Biochemist: The target is pyroglutamyl-peptidase I from Euphyllophyta: MNKSSGISLLLGGAGPHRLAPQCEIHVGVNSGSSKFALERRAVNEATFLCPDQLGWQPQQIPVVLEDGGISRSRQTSLSTEAILKFLKKKGFDVVISDDAGRFVCNYVYYHSLRFAEQKGHKSLFVHVPLFSTIDEDTQMQFVATLFEAVASTC

The starting minibinder is: ERYVVLIPDIRPNADGRREAIFGVLVLRLENGRIERLDRYTVTLAEVAADEEEAEALVASGGARGDVSLDADHVRIRAYDPATGRIDRYVFRRR

In silico complex, binder last:
């Protein structure tokens, strides 16, 4: 099931003469935030604030049952510190976060990190504020710069 | 390499419910440099009861999926292969 996704970035990483492993960048909204956040990790717990579109609302259950307990975490292999430095140098208000929550964003990120580990790919999730908090033009500039930052630190 | 990136947003609609909005950014990465090729905004005509439901809907649509573009439409097929859930969205370009 290798299809292009709207949030895929293919980056080099194997060596000077080899195809790069795929790097996936996920962008999710956090309506309560005023800053961009680079999410360092996801946790193996699903505790949904409301039902999803299929009515599923787990409470304190593993995202991946065979992947250990709900306290297990998976971290991005990208250097969030290097990416942060690049973005701050460009003038963006960005932080590193260790808590992507236990809702749909964390659920997606945990699966993406597990898949990336299994395939030798990389994955990063970034939370962005509402457009009413940081306007769309600025967010588009941030995302373009983020792709550049990821490309330059791999 | 050409990438289509979705930047999610949420806003109230006229009915007091929530709409999902995507900034769509088309990029090219070449030799470690990014060139912005195109940008536009699409509205996902979904109705959510509150902010948490809207955030879940947006996260589902942006998680992992296929994006195709034609002259008039952006088609997004988002799915989670671990659970088999699939959402389909069609937006008018521009």

Structural biologist: Every structure and every verdict on binding here comes from computation rather than experiment.

Biochemist: What happens with V4T, L25Q, L29W and R36K in the binder?

Structural biologist: That candidate ranks far worse, with no reliable binding arrangement. In the parent, L25 on the binder's second strand lies against target M140 and V143, L29 meets target L9 and A151, and R36 touches target A144. Polar glutamine or bulky tryptophan may disrupt this greasy surface, but neither is tested alone.

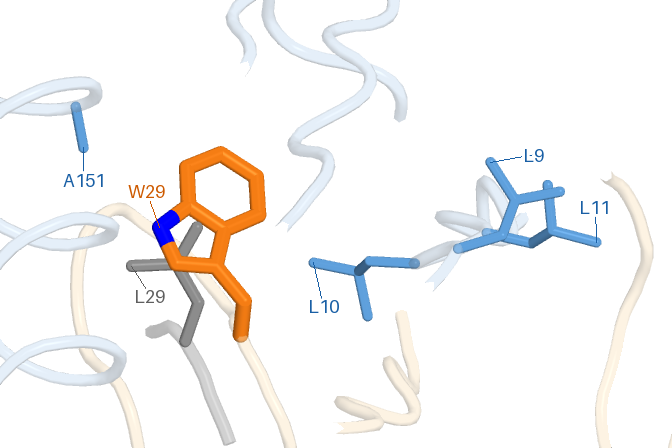
L29W near target L9, L10, L11 and A151, with the old side chain gray, the new one orange and target residues blue. Dashes in these pictures mark polar contacts in a single prediction; the text counts only contacts that most of the models share.

Biochemist: And V4L, D9S and A82D?

Structural biologist: The ranking holds about level, so the parent stays. On the first strand, serine keeps the aspartate's hydrogen bond to the backbone of target F131, suggesting that the charge is dispensable. Position 4 is peripheral, and loop position 82 lets go of target H111.

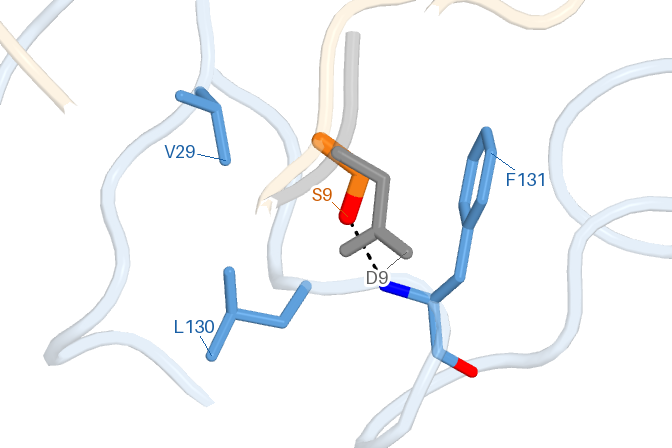
D9S beside target V29, L130 and F131.

Biochemist: How about I7H with D87F?

Structural biologist: It ranks far worse and cannot be placed dependably. The binder's first-strand I7 nestles among target F131, Q139, M140 and V143, whereas D87 only grazes target Q53. A polar ring in that largely hydrophobic pocket seems the likelier problem.

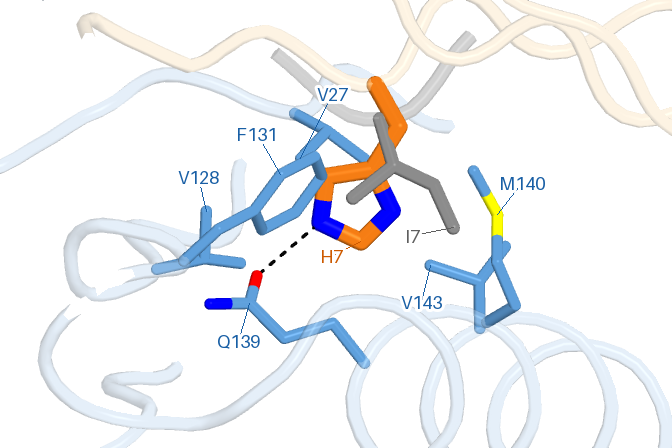
I7H among target F131, Q139, M140 and V143.

Biochemist: What about I7T, E51R and E53K?

Structural biologist: Again the candidate ranks far worse, with its placement uncertain. Threonine is branched like isoleucine but smaller and polar, so it may underfill the pocket. Charge reversals in the binder's helix, near target S31 and C50, could also contribute.

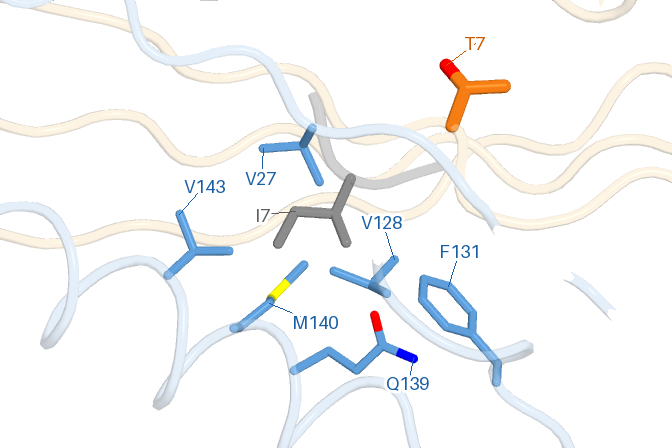
I7T laid onto the parent's pose, near target F131, M140 and V143.

Biochemist: How do L27V and L29I fare?

Structural biologist: Far worse is how they rank. On the second strand, L27 rests on target A144 and F147, and the shorter valine loses both. I29 gives up target L9 and A151, merely brushing L11. Even hydrophobic replacements apparently need the right reach.

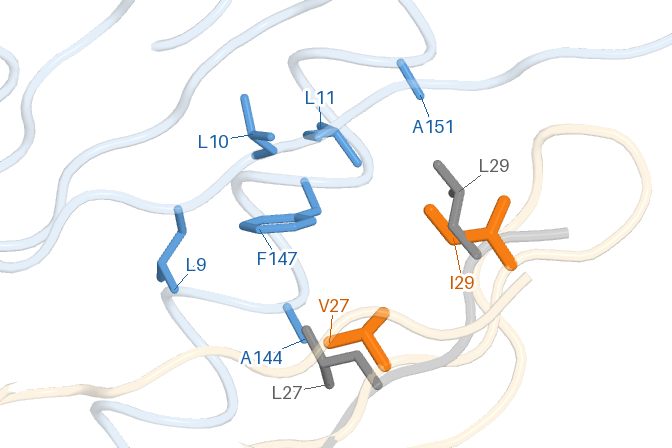
L27V and L29I near target L9, A144, F147 and A151.

Biochemist: Suppose we take D9S, D15A, L29R and R36I.

Structural biologist: This ranks better and becomes the parent. S9 preserves the bond to target F131, loop residue A15 stays clear, and R29 skims target L19 and A151. On the third strand, I36 keeps the contact with target A144, where a hydrophobic side chain may suit better than arginine. No single replacement can claim the gain, but leucine at 29 is evidently not essential.

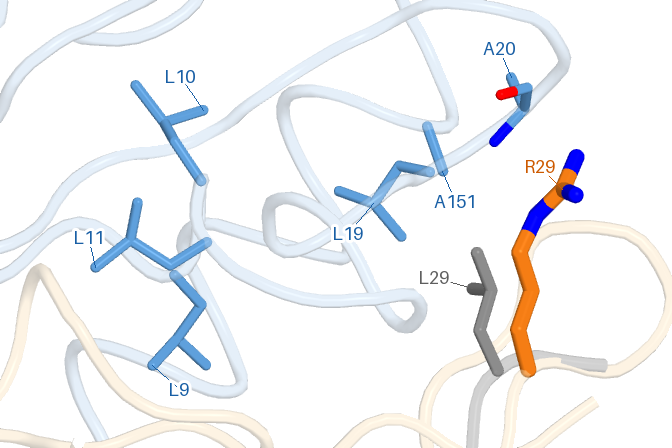
L29R near target L9, L19 and A151.

Biochemist: What do L25I and Y40S do?

Structural biologist: They rank about the same and are not kept. I25 still covers target M140 and V143, so this site seems to accept either hydrophobic shape. Third-strand position 40 only grazes target E136 and M140, with or without its ring.

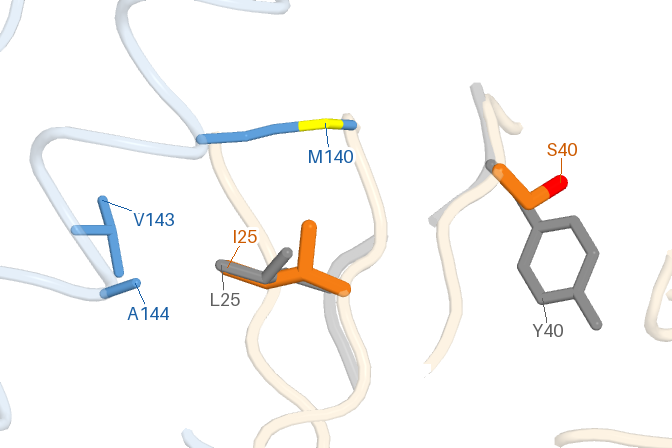
L25I and Y40S near target M140, V143 and A144.

Biochemist: And E52R, S60A and R64T in the binder's helix?

Structural biologist: The ranking hardly moves, leaving the parent in place. Position 60 loses a hydrogen bond to the backbone of target Q53, and position 52 leaves target C50, while T64 gains target V108. These changes may offset one another.

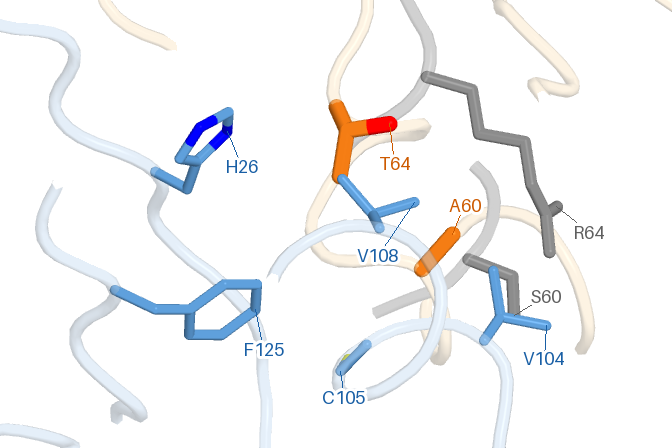
R64T and S60A near target V104 and V108, with the old binder laid onto the new pose.

Biochemist: What comes of L25H, I34L, E53I and D66E?

Structural biologist: The result ranks far worse, and no credible complex emerges. Histidine brings polarity to target M140 and V143, echoing the earlier glutamine. Leucine also changes the shape of third-strand I34, which fits against target A144, F147 and E148. Either could matter; binder positions 53 and 66 have no lasting contact to lose.

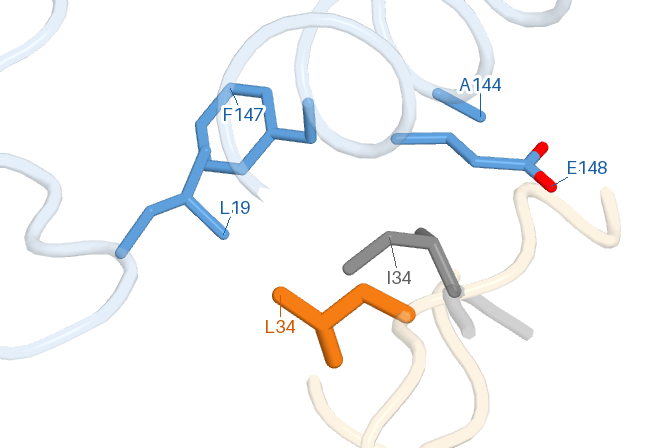
I34L laid onto the parent's pose, near target A144, F147 and E148.

Biochemist: How about F22Y, L57F and Y89L?

Structural biologist: They rank level with the parent, which stays. In the helix, F57 touches target Q53 as leucine does. Among the strand residues, Y22 just reaches target E136 and L89 remains off the interface. A few contacts appear elsewhere without evident benefit.

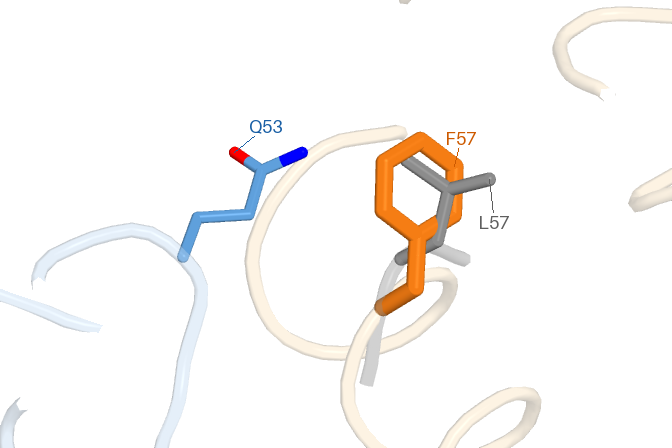
L57F beside target Q53.

Biochemist: And P8R, I36L, D66A and A82Q?

Structural biologist: This combination ranks far worse, without a trustworthy placement. The binder's P8 sits against the target strand formed by V27, G28 and V29. Long, charged arginine plausibly spoils the fit of that compact ring, though I36L also alters the side chain facing target A144.

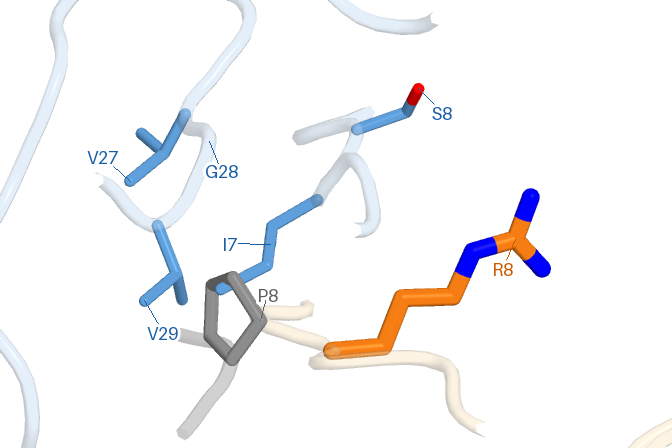
P8R beside target V27, G28 and V29.

Biochemist: What if the first strand takes V5Q, I7H and P8I?

Structural biologist: It ranks far worse, and the complex is left unresolved. In the parent, V5 touches target H17, V143 and F147, I7 fills its pocket, and P8 meets the target strand. Disturbing all three, two with polar groups, probably undermines the hydrophobic center of the interface.

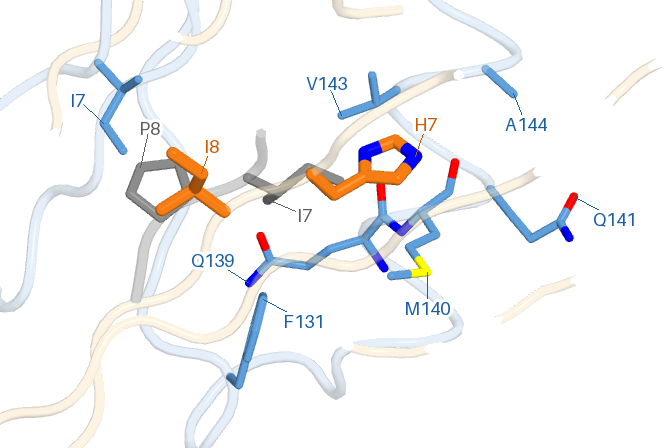
I7H and P8I laid onto the parent's pose, near target F131, M140 and V143.

Biochemist: What about A59Q, G65A and A82R?

Structural biologist: The candidate ranks better, so it takes over as parent. In the helix, A59 touches only target V104. Glutamine also reaches target V29 and C105 and hydrogen-bonds to the V29 backbone. That is a plausible source of the gain, since loop residues A65 and R82 make no lasting contact, but the binder also repositions and Q59 is not isolated.

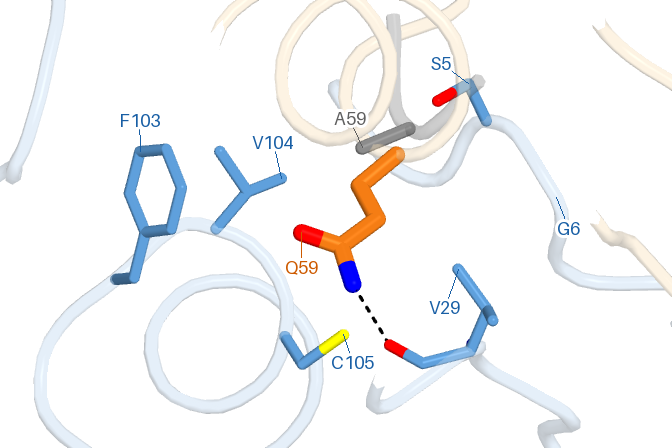
A59Q near target V29, V104 and C105.

Biochemist: How do Y3N, R29Y, E52R and E55Y compare?

Structural biologist: They rank worse. In the helix, Y55 trades a hydrogen bond with target S31 for contact with C50 and F103. Y29 touches target A151 but loses arginine's bond to the L19 backbone, and N3 moves from target R18 to L10. Other helix contacts also disappear, so the new packing apparently fails to cover the losses.

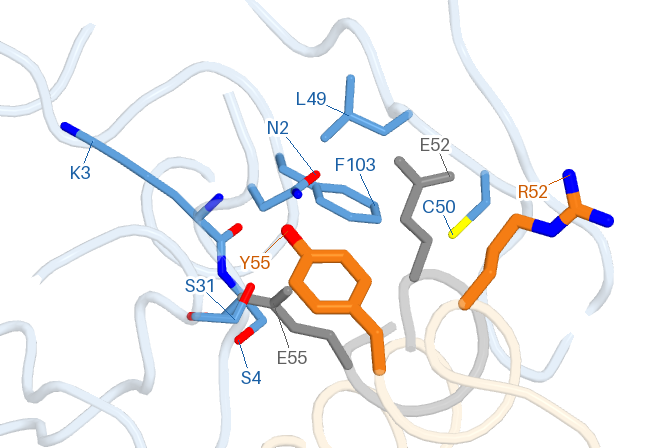
E55Y and E52R near target S31, C50 and F103.

Biochemist: And Y3N, I7D, E51S and L57N?

Structural biologist: That ranks far worse, with no convincing way to dock. Aspartate would bury a charge beside target F131, M140 and V143, which is usually costly. The other replacements alter contacts with target R18, S31 and Q53, but every polar residue tried at binder position 7 accompanies a collapse.

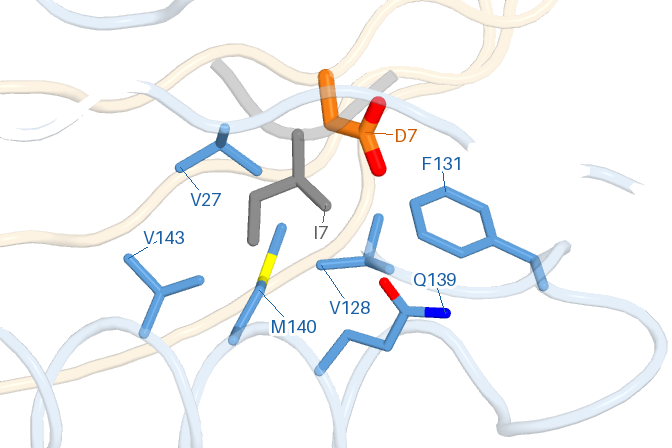
I7D laid onto the parent's pose, near target F131, M140 and V143.

Biochemist: What is the effect of S9F with S60A?

Structural biologist: The pair ranks far worse and has no dependable placement. Binder S60 lies by target Q53 and V104, but S60A appears in an earlier candidate that holds level. Suspicion therefore falls on F9, which may be too large for the site where serine and aspartate bond to target F131.

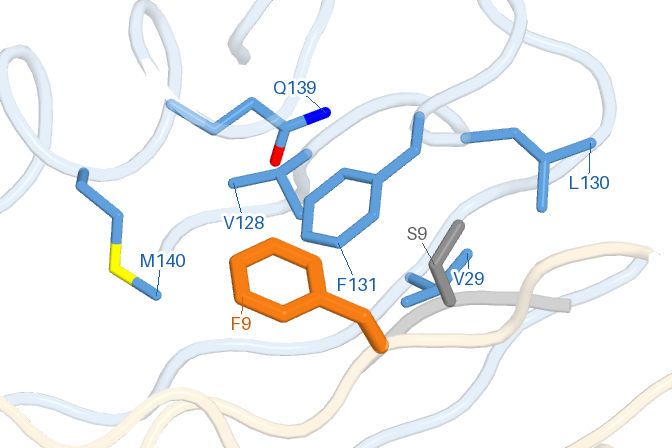
S9F near target V29, L130 and F131.

Biochemist: How about E1Q, L6M and Y40F?

Structural biologist: These rank worse, for reasons their own contacts do not explain. Q1 stays clear, M6 brushes target L9 and V27, and F40 grazes target M140. The binder does shift, gaining some first-strand contacts while losing its bond to the target L19 backbone and its contact with target F103.

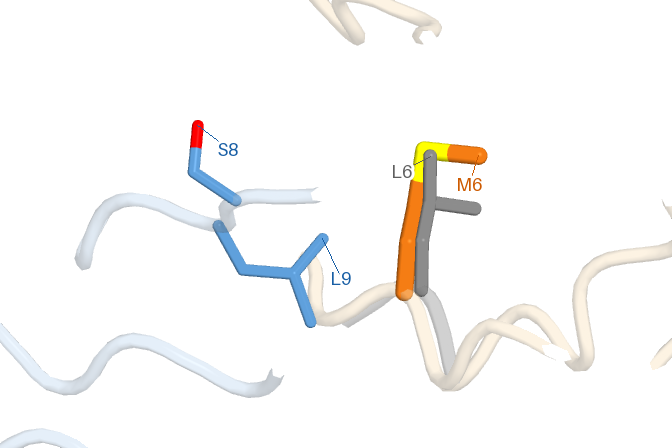
L6M near target S8 and L9.

Biochemist: And S60V with G61I?

Structural biologist: This candidate ranks better and becomes the parent. Both sit in the helix: V60 only skims target Q53, F103 and V104, losing the hydrogen bond to Q53, and I61 makes no lasting contact. The benefit may be indirect, as the binder resettles with Y3 against target F147, I10 against target L130, and E55 bonded to the target S31 backbone.

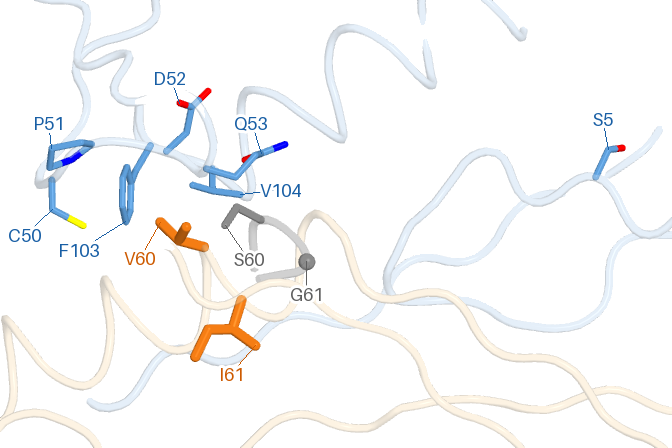
S60V and G61I near target Q53, F103 and V104.

Biochemist: Which design is best overall?

Structural biologist: That one, carrying D9S, D15A, L29R, R36I, A59Q, S60V, G61I, G65A and A82R. It ranks far better than the start, with a confidently predicted interface.

Its sequence is: ERYVVLIPSIRPNAAGRREAIFGVLVLRRENGRIEILDRYTVTLAEVAADEEEAEALVQVIGARADVSLDADHVRIRAYDPRTGRIDRYVFRRR

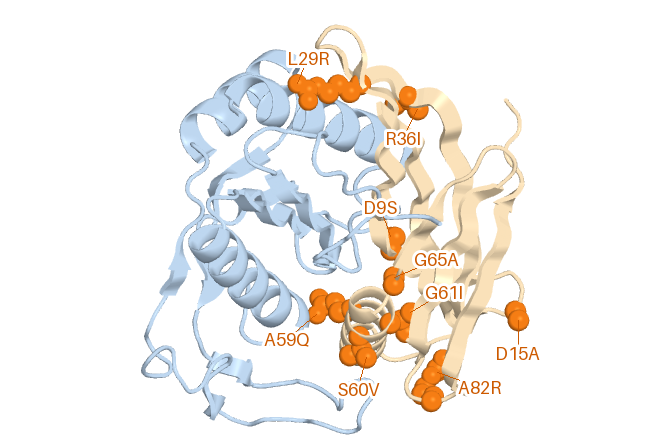
The final complex, with the target pale blue, the binder pale orange and side chains that differ from the start as orange spheres.

Biochemist: What does this target want from a binder?

Structural biologist: The predictions favor hydrophobic side chains along the target helix bearing M140, V143, A144 and F147: binder V5, I7, leucine or isoleucine at 25, L27, I34 and I36. They also favor compact P8 against target V27 to V29, and a small hydrogen-bonding residue at 9 for the target F131 backbone.

Around that core, the best design uses polar partners: R39 for target D137, T41 for target E136, E55 for target S31 and Q59 for the target V29 backbone. Binder positions 29, 40 and 57 allow some variety.

The predictions argue against polar or charged residues at 7 and 25, a shorter side chain at 27, bulk at 8 or 9, and giving up the hydrogen bond at 55. Because the replacements come in groups, each of these preferences remains an inference.